Redesigning a minibinder against deoxyribose-phosphate aldolase

The target is deoxyribose-phosphate aldolase from Kocuria rhizophila: MITRAELAAMVDHTLLKPESTAEQVAELAREAGELGTYSICVSPSRLDVELPEGVKLATVCGFPSGAHPSEVKAVEAADSVAQGADEVDMVINLGLAMDGDWDGVREDIEAVRAACPEPTVLKVIIESAALSDEQIVAACQAAEVAGADFVKTSTGFHPAGGASVEAVRLMAQTVGDRLGVKASGGIRTTEAALAMVEAGATRLGLSGTRSVLEGLDS

The starting design is a 92-residue minibinder: MSLQERLERLKDRVRRGDFTREEVKDFVKRAAREHGYSDEDAEEFAEALVNYVRKDGRLDPKALVILLTLFVHLLEQGNPEHLRRYMRALAQ

Structure prediction before any mutation:
């Protein structure tokens, strides 16, 4: 059984609501230290935040729509890295995915990868709930070829929904041990979080982190 | 000619394959010196950028267009700490 500490070490403790305040971001950072989470994940305009020792700084780019020009996503990612972001979660161009233009999807990811030099971790949000199984596989393959470190299910803002066990399993099957899988969006219970881990997630994006962790005894 | 005009001209040449490593390095060094960086910093920035975009012994034009854009963007923001952090990340 995964321990509370082990689960916390897999969590990006997240606040991405557009109306979030500097005070709420500071409290998020303090809470991440208390809970032992891997990181906080905040909007690109909130990177000037004091972090507890050992807590990583994650952010997003092209978020949540993914419809931005690739050069614009690349600039946003580079600004974030320059400000000290350790990890960047980008959103794919879903329109290109709907067009079946997987070269375009890959090139969009490559532009952001170029902007994020190693050891910056790049995660690629595919919006799995908006995609067919074939499109999920193709998006994960494009992300892998482009040099991503993770494929990630969801922004948490798309009407089609968030993470599912089925999507996580398919993503993990597609990328194997070569990339990580991050599950995010709608994970509100301990049982849901554990199910995502069992399905192959190696990172979780949570906003209700305390409640999820408290469902474990130790 | 302004830095932005010089950037766009270089990006167009890069897209056409009409550039040399030396021209890219000279662009980066000149821009850095114009913004008050030492000759040593300018050389480090130029080397970091060209080495980062190298693929199979050549400068990758797609990556180069992106990185030149990013460099000028960060340079014009006027925060030396941010620019140096980013350029060090490229050098790793």

The site spans two target helices and nearby loops. Its nonpolar middle includes Val75, Ala78, Val81, Ala82, Ala114, Ala115 and Pro117, bordered by acidic Glu71, Asp79 and Glu107. The binder covers it mainly with helices 4 and 5.

Nothing here has been measured; every structure and outcome is computed. Each round makes substitutions in the baseline, the best design so far, and is judged against it.

What does K11V/L83I do in round 1? Prediction: binding is greatly reduced, and the baseline stays. Lys11, on binder helix 1, forms a salt bridge with target Glu71 that valine cannot make. Binder Arg15 picks up that glutamate, but Thr69 loses its hydrogen bond to it. Position 83, on helix 5, has no steady target contact either way. The lost charge pair may be to blame, though isoleucine could also disturb the binder's own packing.

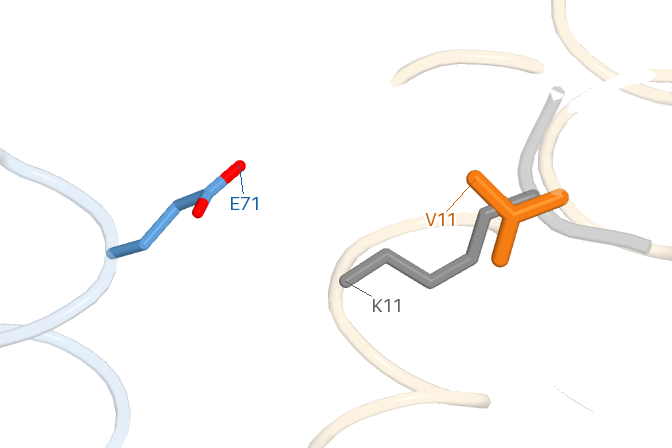
K11V beside target Glu71, with the old side chain in gray, the new one in orange and the target in blue. Only one of the repeated predictions is pictured each time, with dashes for its possible hydrogen bonds; some don't hold up in repeat predictions, and the text doesn't count them.

How does L67I/R85W fare in round 2? Prediction: binding is reduced, so neither is kept. On helix 4, Ile67 only grazes target Ala114, where leucine rested. On helix 5, Trp85 lies against target Val81 and Pro117, giving up arginine's hydrogen bond to the Ala82 backbone. Binder Tyr52 also loses its bond to the Ala114 backbone. The new nonpolar contact may not repay those losses.

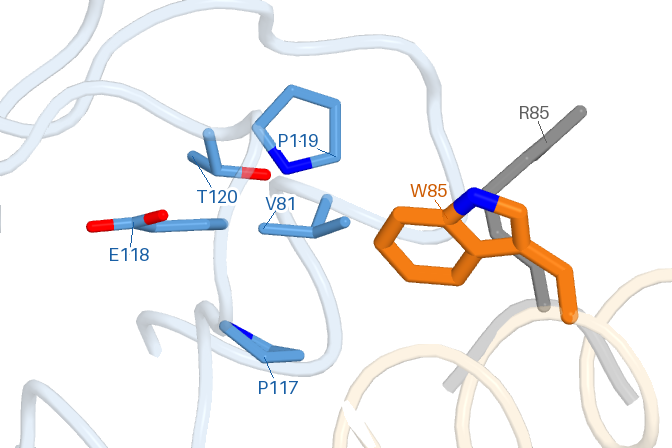
R85W near target Val81 and Pro117 through Thr120, with the old binder laid onto the new pose.

What happens with A63I in round 3? Prediction: binding is reduced, and alanine stays. This helix 4 position goes from no steady contact to touching target Glu110. Meanwhile binder Tyr52 loses its backbone hydrogen bond and its contact with Pro117, and Leu67 leaves Ala114. The extra bulk plausibly pries these neighbors away from the target.

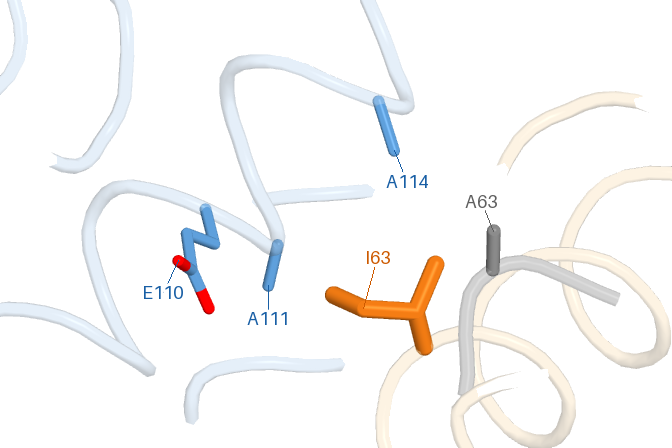
A63I with target Glu110, Ala111 and Ala114.

Where does Y86F/L90R lead in round 4? Prediction: binding is sharply reduced, and the pair is dropped. On helix 5, Tyr86 sits among target Ala78, Val81, Ala82, Ala115 and Pro117 and hydrogen bonds to the Ala115 backbone, while Leu90 covers Pro117. Their replacements hardly reach the target, the binder shifts, and its Tyr52 loses its hold. Removing the hydroxyl, putting a charge on a nonpolar patch, or both could be responsible.

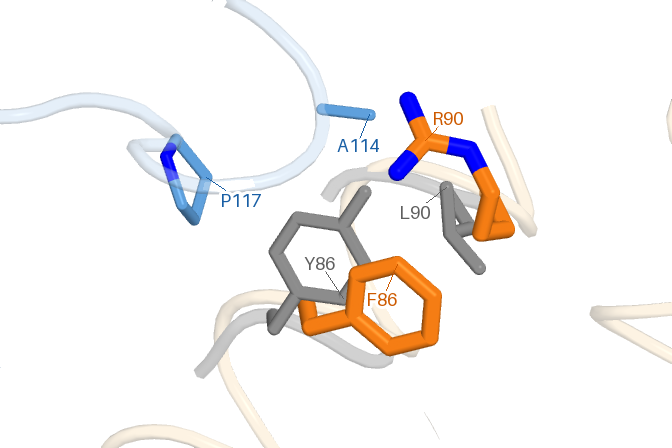
Y86F/L90R near target Ala114 and Pro117, with the old binder laid onto the new pose.

What comes of H73W/Q77K in round 5? Prediction: binding is reduced, leaving the baseline in place. His73 and Gln77, on helix 4, both hydrogen bond to target Asp79. Trp73 still lies against Val75 and Asp79 but makes no such bond, while Lys77 forms a salt bridge there. Binder Leu74 loses target Ala82. The new charge pair apparently cannot offset the other changes.

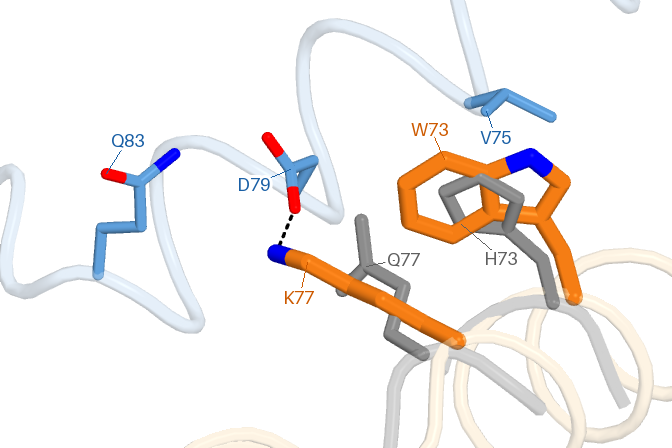
H73W/Q77K with target Val75, Asp79 and Gln83.

How does the design respond to H82W in round 6? Prediction: binding is greatly reduced, so histidine remains. On helix 5, binder His82 touches target Ala82 and Gln83, whereas tryptophan touches Val81 and Ala82. Binder Tyr52 loses its contacts, and like charges draw together: binder Arg54 with target Arg106, and binder Asp60 with target Glu110. The large ring seems to unseat distant parts of the interface.

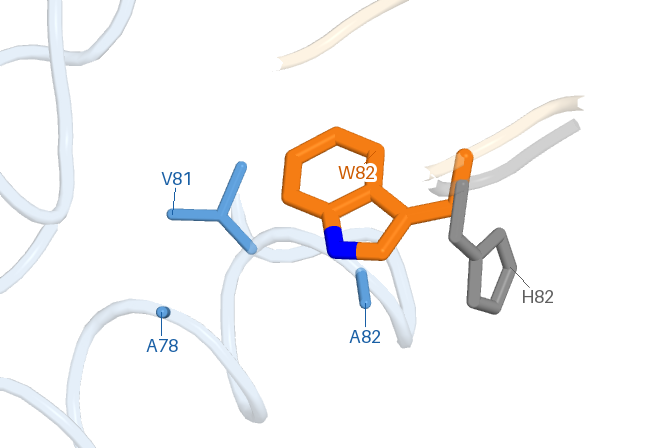
H82W near target Ala78, Val81 and Ala82, with the old binder laid onto the new pose.

What about L67M in round 7? Prediction: binding is slightly improved, making this the new baseline. Leucine rests on target Ala114, while the more flexible methionine merely brushes it. The contacts do not explain the small gain.

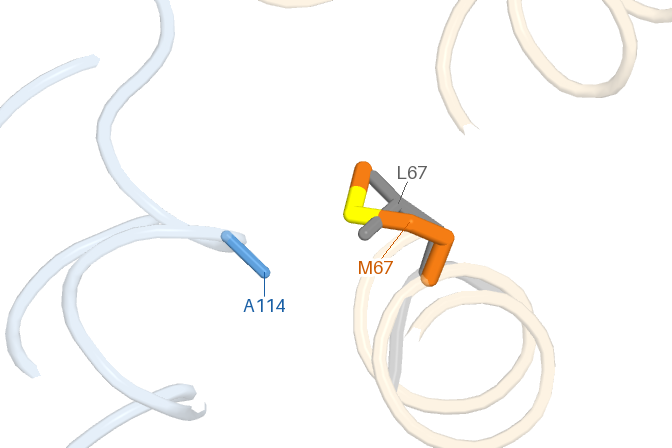
L67M beside target Ala114.

What is the effect of H73Y/H82K in round 8? Prediction: binding is essentially unchanged, and the pair is set aside. Tyr73 reproduces histidine's contacts with target Val75 and Asp79, hydrogen bond included. Lys82 adds a salt bridge to Asp79 but leaves Gln83. Binder Arg85 loses its backbone hydrogen bond and Ala89 loses target Pro117, while Ile66 gains contacts. Gains and losses may cancel.

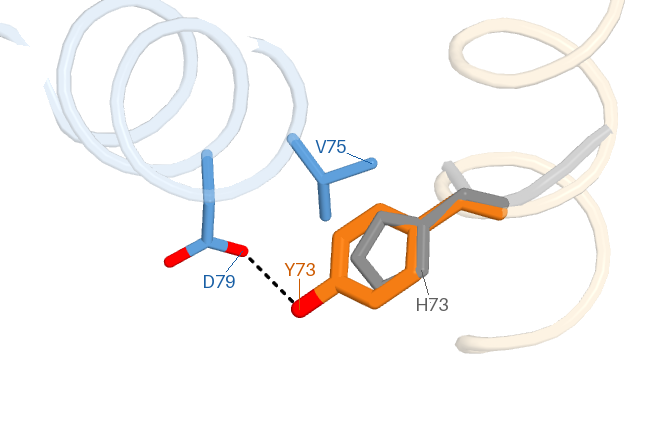
H73Y with target Val75 and Asp79.

How does H82N/A89L do in round 9? Prediction: binding is improved, and both join Met67 in the baseline. The smaller Asn82 keeps contact with target Ala82, and Leu89, also on helix 5, meets Pro117 as alanine did. Leucine probably buries more of the proline ring, although the two substitutions are not tested apart.

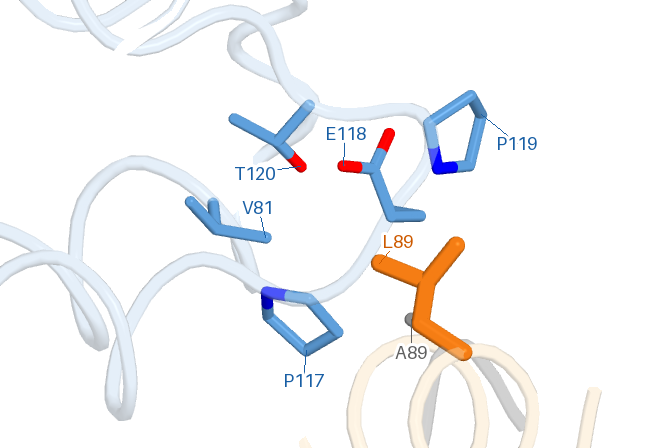
A89L with target Val81 and Pro117 through Thr120.

What follows from T69S/H73Y in round 10? Prediction: binding is about unchanged, so the baseline holds. On helix 4, Ser69 keeps threonine's hydrogen bond to target Glu71 but not its packing. Tyr73 lies against Val75 and Asp79, this time without a hydrogen bond. Binder Leu74 gains target Ala82 as a few other nonpolar contacts lapse, suggesting an even trade.

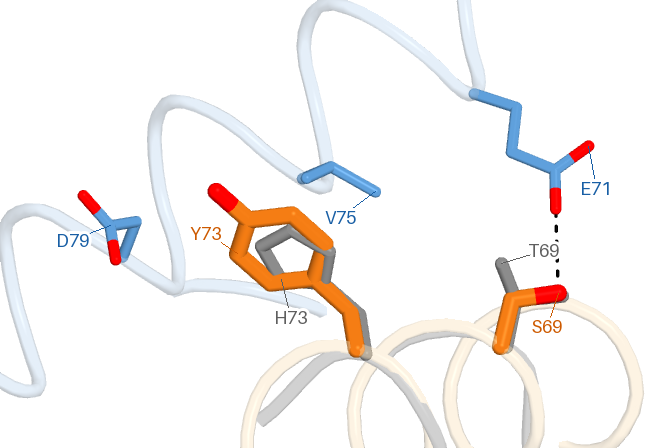
T69S/H73Y with target Glu71, Val75 and Asp79.

What does H73K/R85H bring in round 11? Prediction: binding is reduced, and both are discarded. Lys73 touches target Val75 but, despite its charge, loses histidine's hold on Asp79. His85 still touches target Ala82 but lacks arginine's backbone hydrogen bond and its contact with Gly84. Either lost hydrogen bond could contribute.

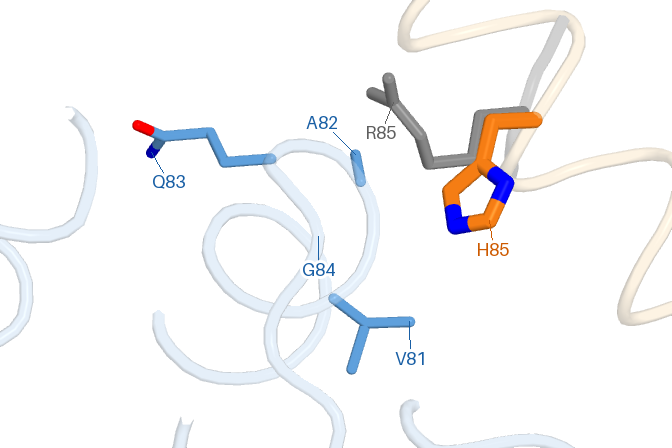
R85H with target Val81, Ala82, Gln83 and Gly84.

How does L70I/H73Y turn out in round 12? Prediction: binding is improved, and the baseline takes both. On helix 4, Ile70 keeps leucine's contacts with target Val75, Ala78 and Ala115, while Ala74 passes to binder Ile66. Tyr73 covers Val75 and Asp79 without histidine's hydrogen bond, and binder Leu74 gains Ala82. Since H73Y appears in two neutral rounds, branched isoleucine may supply a better fit on this alanine-rich surface, but it is never tried without the tyrosine.

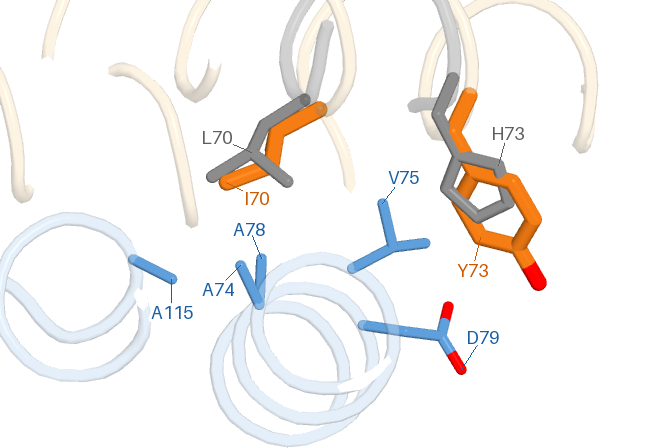
L70I/H73Y with target Ala74, Val75, Ala78, Asp79 and Ala115.

What does K62R do in round 13? Prediction: binding is effectively unchanged, and lysine stays. On helix 4, Arg62 keeps the salt bridge to target Glu107 and adds one to Glu110, but also approaches the positive Arg106. Repulsion may offset the added attraction.

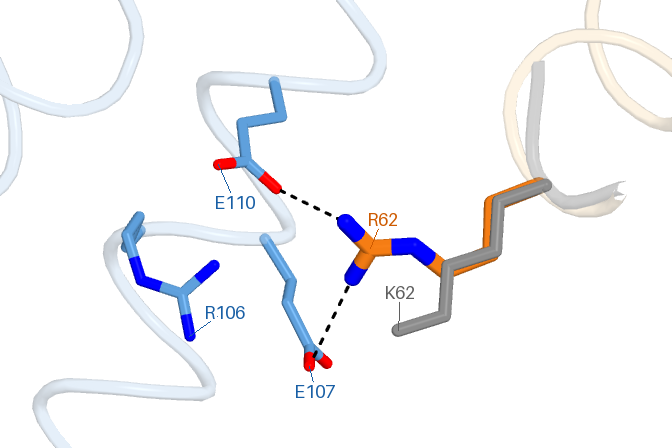
K62R with target Arg106, Glu107 and Glu110.

How does K62F/M67Q compare in round 14? Prediction: binding is roughly unchanged, so neither is adopted. Phe62 trades the salt bridge for packing against target Glu110 and Ala111. Gln67 hydrogen bonds to the backbone of target Ala114, which methionine only brushed. Either the salt bridge is dispensable or the new contacts make up for it.

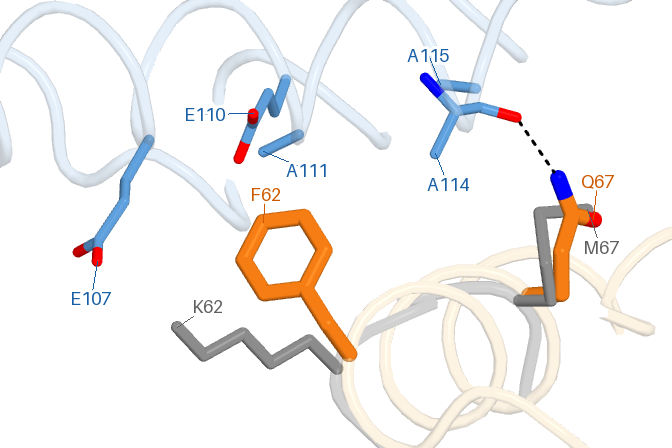
K62F/M67Q with target Glu107, Glu110, Ala111, Ala114 and Ala115.

The best design comes from round 12 and carries L67M/L70I/H73Y/H82N/A89L. Its predicted binding is greatly improved over the start, and its interface is modelled with confidence.

Its sequence is: MSLQERLERLKDRVRRGDFTREEVKDFVKRAAREHGYSDEDAEEFAEALVNYVRKDGRLDPKALVIMLTIFVYLLEQGNPENLRRYMRLLAQ

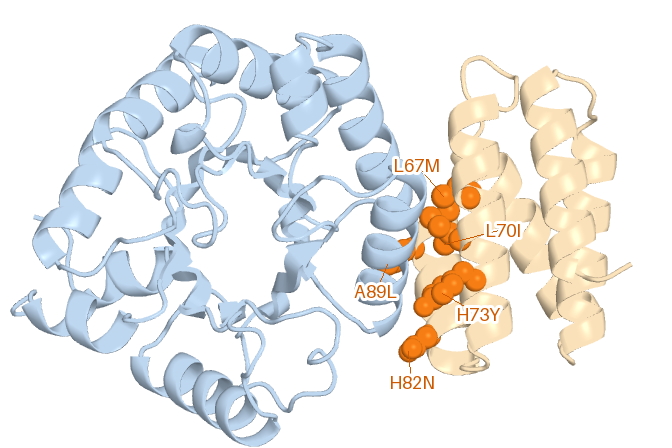
The final complex, with the target in pale blue, the binder in pale orange and the substituted side chains as orange spheres.

For this target, the predictions favor closely fitting nonpolar side chains across the middle: binder Ile66, Ile70 and Leu74 over the alanine-rich helices, and Leu89 and Leu90 on Pro117. They also favor keeping binder Tyr52, Arg85 and Tyr86, which hydrogen bond to the target backbone at Ala114, Ala82 and Ala115, where the side chains offer no polar partner.

Along the acidic border, the favored design keeps binder Lys11 paired with target Glu71 and places Tyr73 over Val75 and Asp79, where histidine also serves. Binder position 82 appears to suit a modest polar residue such as asparagine, position 67 slightly prefers methionine to leucine, and position 62 looks tolerant. The predictions argue against isoleucine at 63, tryptophan at 82, and combinations that disrupt Tyr86 and Leu90. Extra salt bridges bring no clear predicted gain, so a new contact is best weighed against what it displaces.